# Antibody Fv edits against a Tissierellia thioredoxin family protein

The target, a thioredoxin family protein from a Tissierellia bacterium (possibly one domain of it): MTYYYGNDCGVCAASRPRVQALADEYQVPMVLKFIEDNLAEAAQLLIFTVPAIVLRRGDKELHRQVRLIDFHQLELVLAKETA

The starting antibody Fv: VH: EVKLHQSGAELVNPGASVKISCKAPGYTGALGRIEWVKQRPGHGLEWIGEIFTRHGVTNYNEKFKDKATFTADTSSNTAYMQLSSLTSDDSAVYYCAKGLFLYWGQGTTVTVSS VL: DIELTQSPSSMYASLGERVTITCKASQDISKHLNWFQQKPGKSPKTLIYHASFLEDGVPSRFSGSGSGQDYSLIISSLEFEDMGIYYCLQNNNLPWTFGGGTKLELK

Predicted complex (target, then binder):
Amino acid sequence: MTYYYGNDCGVCAASRPRVQALADEYQVPMVLKFIEDNLAEAAQLLIFTVPAIVLRRGDKELHRQVRLIDFHQLELVLAKETA
Amino acid sequence: EVKLHQSGAELVNPGASVKISCKAPGYTGALGRIEWVKQRPGHGLEWIGEIFTRHGVTNYNEKFKDKATFTADTSSNTAYMQLSSLTSDDSAVYYCAKGLFLYWGQGTTVTVSS
Amino acid sequence: DIELTQSPSSMYASLGERVTITCKASQDISKHLNWFQQKPGKSPKTLIYHASFLEDGVPSRFSGSGSGQDYSLIISSLEFEDMGIYYCLQNNNLPWTFGGGTKLELK
Repeated sequence: MTYYYGNDCGVCAASRPRVQALADEYQVPMVLKFIEDNLAEAAQLLIFTVPAIVLRRGDKELHRQVRLIDFHQLELVLAKETA
Repeated sequence: EVKLHQSGAELVNPGASVKISCKAPGYTGALGRIEWVKQRPGHGLEWIGEIFTRHGVTNYNEKFKDKATFTADTSSNTAYMQLSSLTSDDSAVYYCAKGLFLYWGQGTTVTVSS
Repeated sequence: DIELTQSPSSMYASLGERVTITCKASQDISKHLNWFQQKPGKSPKTLIYHASFLEDGVPSRFSGSGSGQDYSLIISSLEFEDMGIYYCLQNNNLPWTFGGGTKLELK
């Protein structure tokens, strides 16, 4: 699972600990990426706002969320994909 | 899809305790948050509580906080519920569920003899 | 505690009929509502999660809708195998709570 964040992102800072806790609970690796250091990747994935979450299995995208994180939906997806 | 597997039926005396197990067999994936549910005839479904199996954090329904105790063993990927001081009111089918109730165990029948 | 009121508590319906079961929450639950089917002697089976998402392997005649406090489970064309008890559950606020159930019987 990749978590994209940016400069002066209060929502990114507020959401990050809870996203990390869910990833840890379901034993899903979490990678943090600063959006300005990953602009080519972000553009190719059509990530235009932060925070952004992309959950993948290999090259297959399973789920994404942007800006406001729905933690209930995130947990449902993590639970389904680790069943 | 992998189902949750619960331990077998229990016939027990009043005042005893039982420990029910809940396991996701066949895969080393995370259990995650496990929910526990009680069902008696005519009483529908009641939420007992939950455990975050990796972190060990628990939330109990106030009705059951002196009745049920949740534990987990991450090495065996197994969650447990212990019911203490059993009475006839504890005779029920007990379920575990995973993924915010997305997947359910087969149920464990507990019968408290008189 | 959030109360869930299911309606009706029981009903009779004919094969091929459109069936609607409702679940009303005592406060906004932000689509954090699941629907389950339980047949006699079986564990509950998830039909719908997050108000409207159909679980894998559930027939497409089942659908869910709603937001805020008002939610519905719809069976577009009733089949014999759809008989049983249907429950809603909210998992927006602790303690998690179930609706009282709706028993669906063949007319």

The site comprises helical target residues D24 to Y26 with the adjoining loop residue Q27, and a second helical stretch from H72 that leads to A83. Heavy CDR-H1 and CDR-H2 meet the first patch, CDR-H3 and the light chain meet the second, and heavy R33 reaches across to target E75. Numbering is sequential along each chain and follows no antibody scheme.

All structures and outcomes come from computation and interface scoring, not from experiment. Each trial edits the current lead, initially the starting design, and is compared with it.

## Trial 1: heavy R to H at position 54 and G to N at position 99

This pair is predicted to destabilize the complex greatly and is dropped. Heavy R54 in CDR-H2 packs against target E25 and Q27, with a backbone hydrogen bond to E25, while heavy G99 in CDR-H3 only grazes target L76 and A79. The variant has no reliable pose, and the two effects cannot be separated.

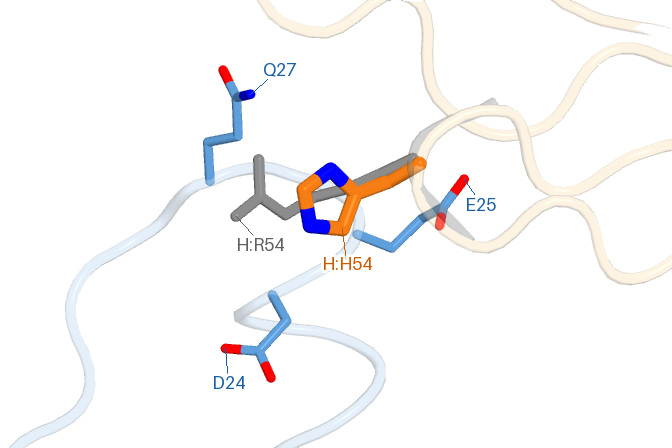
Heavy R to H at position 54 near target D24, E25 and Q27, with the old side chain gray, the new one orange and target residues blue. Throughout, dashed lines are the polar contacts of just the one model drawn; a bond that most other predictions lack is treated as absent in the text.

## Trial 2: heavy R to G at position 54

Glycine here is inferior by the score, and arginine stays. No dependable pose emerges. Glycine could still make a backbone hydrogen bond, so the cost plausibly lies in lost packing on target E25 and Q27, lost positive charge beside an acidic patch, or a looser loop.

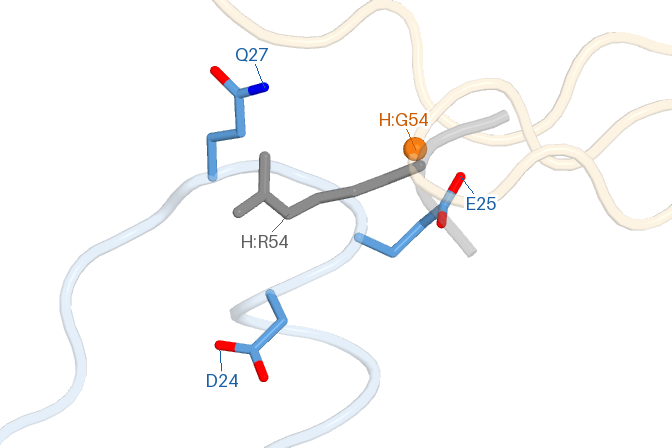
Heavy R to G at position 54, with target D24, E25 and Q27.

## Trial 3: light L to Y at position 94

The score is essentially unchanged, and the edit is not kept. Neither residue at this CDR-L3 position touches the target consistently. Elsewhere, heavy Y27 gains packing on target T82 and a hydrogen bond to its backbone, without net benefit.

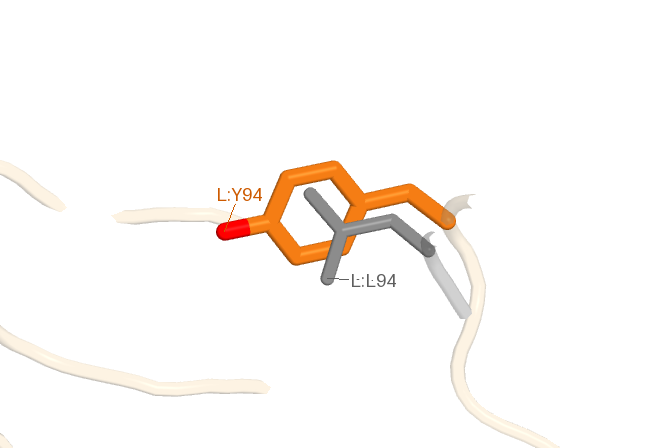
Light L to Y at position 94, with no target residue close enough to draw.

## Trial 4: heavy Y to G at position 27, heavy G to V at position 99 and light D to Q at position 56

Together these edits are far inferior by the score and are discarded. They remove a CDR-H1 ring that brushes target A83, add bulk near target L76 and A79, and take away the charge with which light D56 pairs with target K80. Any of these could contribute, and the variant cannot be placed with confidence.

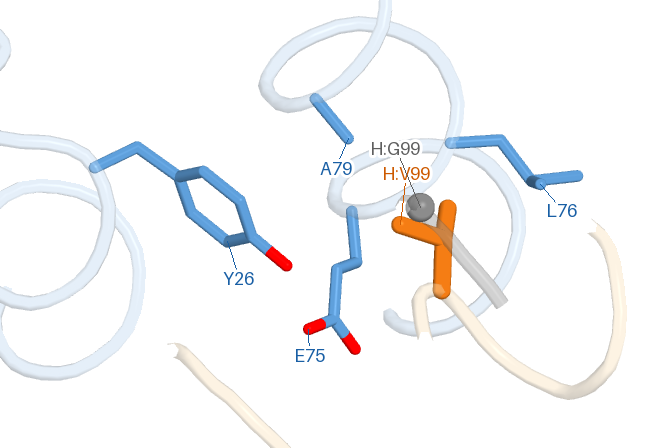
Heavy G to V at position 99, with target Y26, E75, L76 and A79.

## Trial 5: heavy L to F at position 31, light H to N at position 32 and light N to K at position 93

The combination is predicted to destabilize the complex, so the current lead stands. Of the original residues, only light H32 in CDR-L1 has a steady contact, packing on target H72. The new pose is uncertain, and the loss cannot be assigned to one edit.

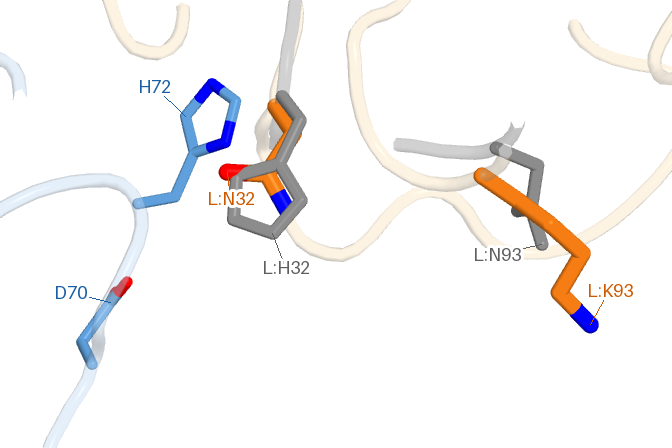
Light H to N at position 32 and N to K at position 93, with target D70 and H72.

## Trial 6: heavy R to Y at position 33

Tyrosine is predicted to destabilize the complex severely and is rejected. Heavy R33 in CDR-H1 forms a salt bridge with target E75, which a neutral aromatic ring cannot reproduce. The variant yields no trustworthy pose, consistent with this charge pair helping to anchor the antibody.

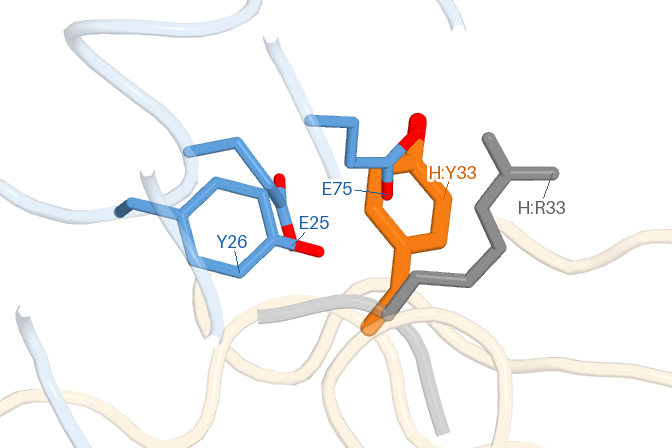
Heavy R to Y at position 33, laid onto the earlier design's pose, with target E25, Y26 and E75.

## Trial 7: heavy F to R at position 52

This CDR-H2 edit scores about level with the current lead and is not adopted. Arginine keeps the packing on target E25 and adds a salt bridge to target E75, while heavy R54 and H55 gain polar contacts with target D24. However, heavy H55 loses its hold on target E25, and heavy L102 leaves target K80. Gains and losses appear to cancel.

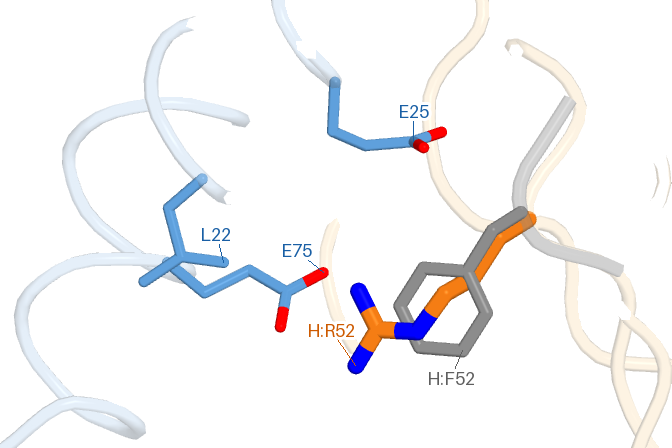
Heavy F to R at position 52, with target L22, E25 and E75.

## Trial 8: heavy R to N at position 33 and H to L at position 55

The pair is far inferior by the score and is set aside. It removes the charge facing target E75 and replaces a histidine lying against target D24 and E25 with a hydrophobic residue. No reliable pose results. Trial 6 makes position 33 a suspect, but leucine may also contribute.

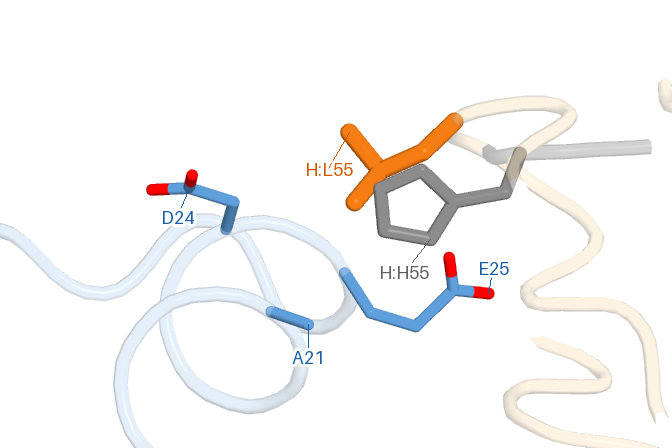
Heavy H to L at position 55, with target A21, D24 and E25.

## Trial 9: heavy H to S at position 55, light K to N at position 31 and light F to D at position 53

These edits are predicted to stabilize the complex, and the variant becomes the current lead. Heavy S55 keeps the backbone hydrogen bond to target E25 without histidine's packing on D24 and E25, suggesting that the ring is dispensable. Neither light position contacts the target steadily, before or after. Heavy Y27 engages target T82, and light N91 gains a backbone hydrogen bond to target H72. No single edit can be credited.

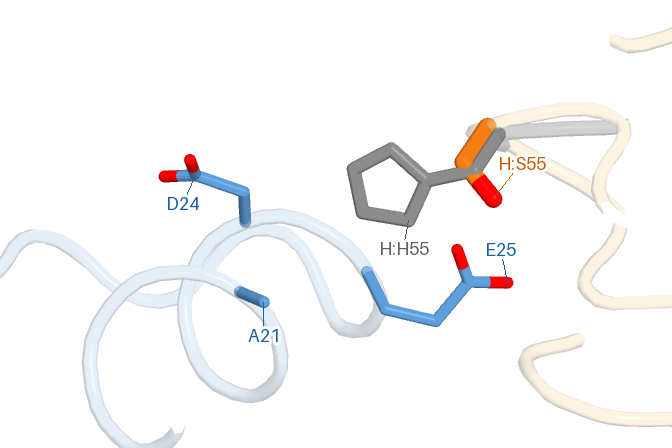
Heavy H to S at position 55, with target A21, D24 and E25.

## Trial 10: light H to N at position 32

Made alone, this edit leaves the score much the same and is not retained. Histidine packs on target H72, whereas asparagine hardly reaches it. That packing seems to matter little in this background, hinting that the loss in trial 5 involves the other edits.

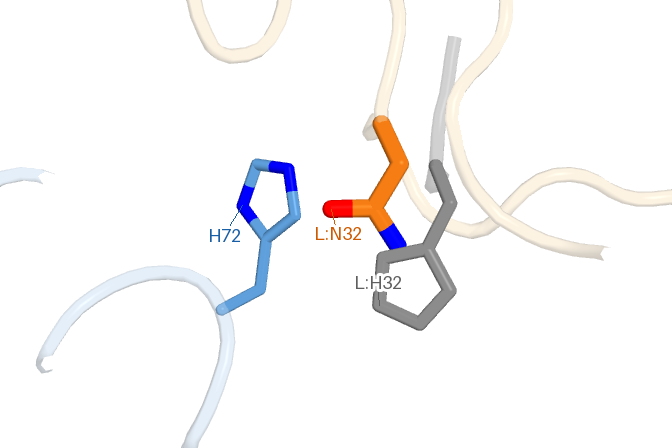
Light H to N at position 32, with target H72.

## Trial 11: heavy R to V at position 54 and L to W at position 102

A large destabilization of the complex is predicted, and neither edit is kept. Valine lacks the reach and charge of arginine beside target E25 and Q27, and tryptophan may crowd the spot where heavy L102 in CDR-H3 rests on target K80. Without a credible pose, both explanations remain inferences.

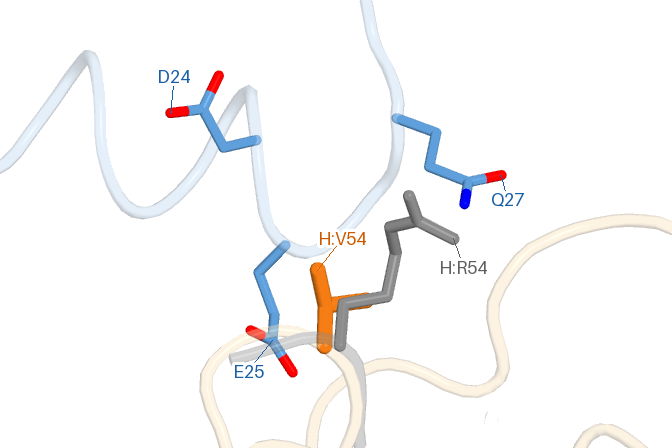
Heavy R to V at position 54, with target D24, E25 and Q27.

## Trial 12: light N to G at position 91

Glycine is superior by the score and enters the current lead. This CDR-L3 position gives up its backbone hydrogen bond to target H72 and now only skims it. Meanwhile, heavy R54 bonds to the backbone of target D24, heavy Y103 packs on target A83, and light H32 packs on target D70, although heavy R33 loses a backbone hydrogen bond to target Y26. The benefit may come from the interface settling differently.

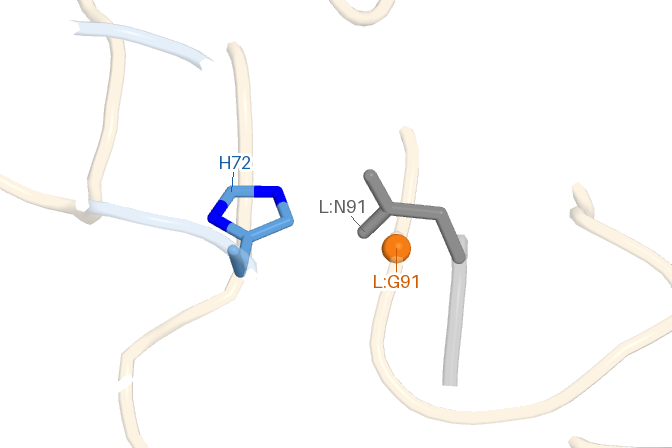
Light N to G at position 91, with target H72.

## Trial 13: heavy R to N at position 33

Asparagine alone is far inferior by the score, so arginine remains. Heavy N33 still hydrogen bonds to target E75 and makes a backbone hydrogen bond to target Y26, but the salt bridge is gone. A short, neutral partner appears insufficient for this glutamate.

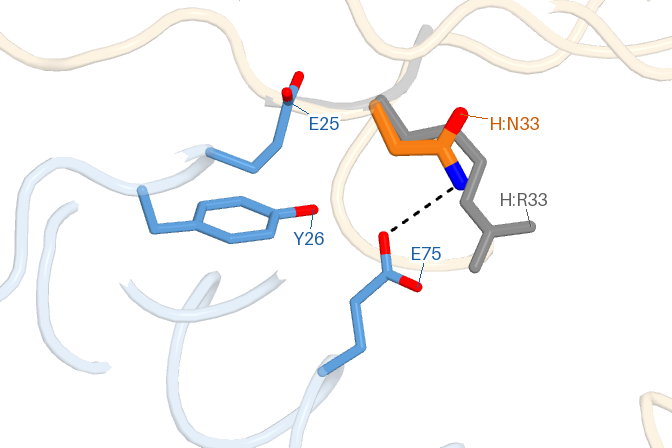
Heavy R to N at position 33, with target E25, Y26 and E75.

## Trial 14: heavy L to Y at position 31, light Y to F at position 49 and light G to L at position 91

The predicted stability of the complex holds roughly steady, and the current lead is unchanged. Heavy Y31 newly packs on target Y26 and Q27, but heavy A30 loses those same contacts. In the framework, light F49 keeps tyrosine's packing on target L76 and adds K80, while light L91 packs on target H72. Heavy R54 loses its bond to the target D24 backbone. The added packing seems to be offset by these losses.

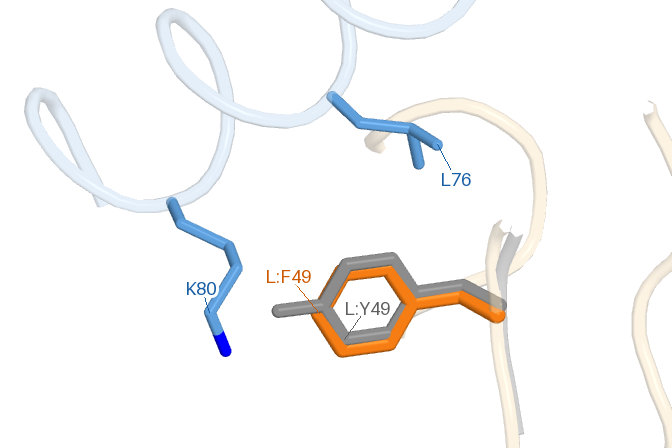
Light Y to F at position 49, with target L76 and K80.

## Trial 15: heavy F to L at position 52 and light E to Q at position 55

This pair is predicted to stabilize the complex and is carried forward. Heavy L52 packs on target E25 as phenylalanine does, and light Q55 in CDR-L2 trades a salt bridge with target K80 for a hydrogen bond. Heavy R33 regains its backbone hydrogen bond to target Y26 and now packs on E75. The smaller leucine may give that arginine room, though neither edit is tested alone.

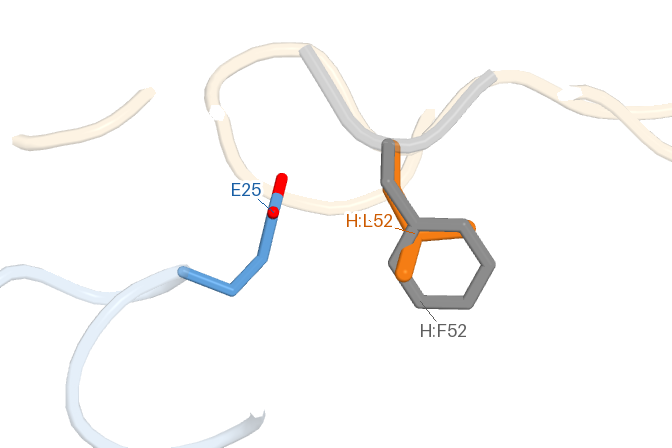
Heavy F to L at position 52, with target E25.

## Trial 16: heavy R to K at position 33

Lysine proves far inferior by the score and is rejected. It preserves the salt bridge to target E75 but loses the packing on it and the backbone hydrogen bond to target Y26. Charge alone therefore seems inadequate, and arginine's length and flat, multiply bonding guanidinium group probably matter too.

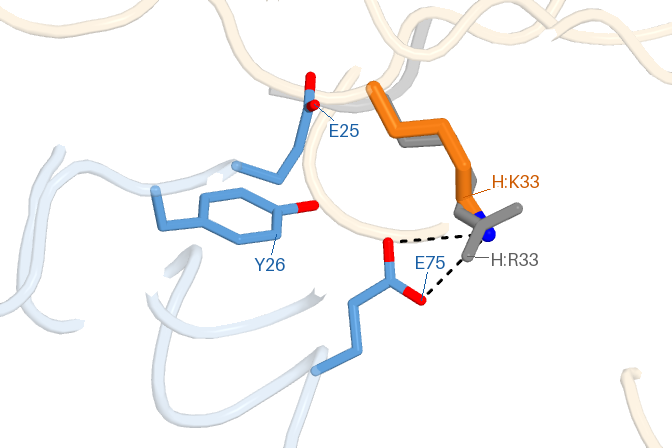
Heavy R to K at position 33, with target E25, Y26 and E75.

## Trial 17: heavy Y to R at position 103

Arginine here is predicted to destabilize the complex, and tyrosine stays. Heavy Y103 in CDR-H3 packs on target A83, whereas arginine finds no lasting contact. A ring presumably covers this small nonpolar residue better than a flexible cation does, especially near target K80.

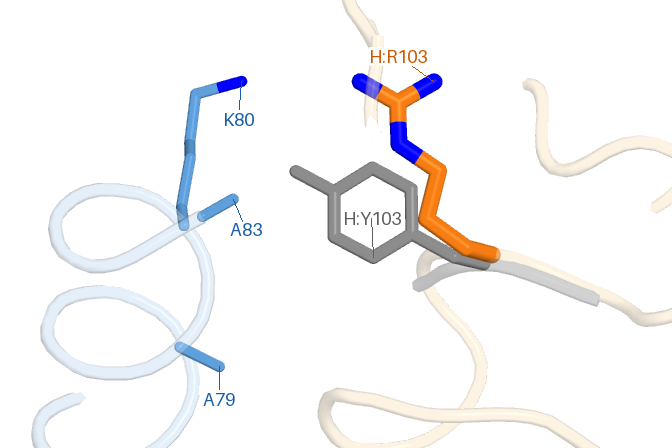
Heavy Y to R at position 103, with target A79, K80 and A83.

## The best design

The overall best comes from trial 15: VH: EVKLHQSGAELVNPGASVKISCKAPGYTGALGRIEWVKQRPGHGLEWIGEILTRSGVTNYNEKFKDKATFTADTSSNTAYMQLSSLTSDDSAVYYCAKGLFLYWGQGTTVTVSS VL: DIELTQSPSSMYASLGERVTITCKASQDISNHLNWFQQKPGKSPKTLIYHASDLQDGVPSRFSGSGSGQDYSLIISSLEFEDMGIYYCLQGNNLPWTFGGGTKLELK

It carries heavy L52 and S55 with light N31, D53, G91 and Q55. It is far superior to the starting design by the score, and its interface is predicted with confidence.

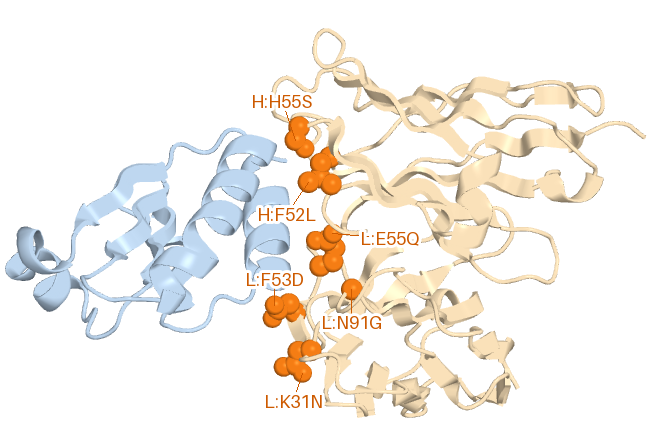
The final complex, with the target pale blue, the binder pale orange and side chains that differ from the start as orange spheres.

## What the predictions favor

The clearest preference is for arginine at heavy 33, paired with target E75. Tyrosine, asparagine and even lysine fare much worse. Arginine is also favored at heavy 54, within a CDR-H2 loop that holds target E25 through backbone hydrogen bonds. Its neighbours at heavy 52 and 55 can be modest in size, as leucine and serine are.

On the second helix, the best model places heavy L100, heavy L102 and light Y49 on target L76, with heavy Y27 and Y103 covering A83. Target K80 meets acidic light D56 and neutral, polar light Q55. Of these, only heavy Y103 is tested alone, and its ring is preferred to arginine. Near target H72, glycine is favored over asparagine at light 91.

The predictions argue against replacing either arginine or putting a cation at heavy 103. Enlarging heavy G99 or L102 also looks risky, although the evidence comes only from combined edits. Extra salt bridges or packing bring no predicted gain in the trials where existing contacts are lost in exchange.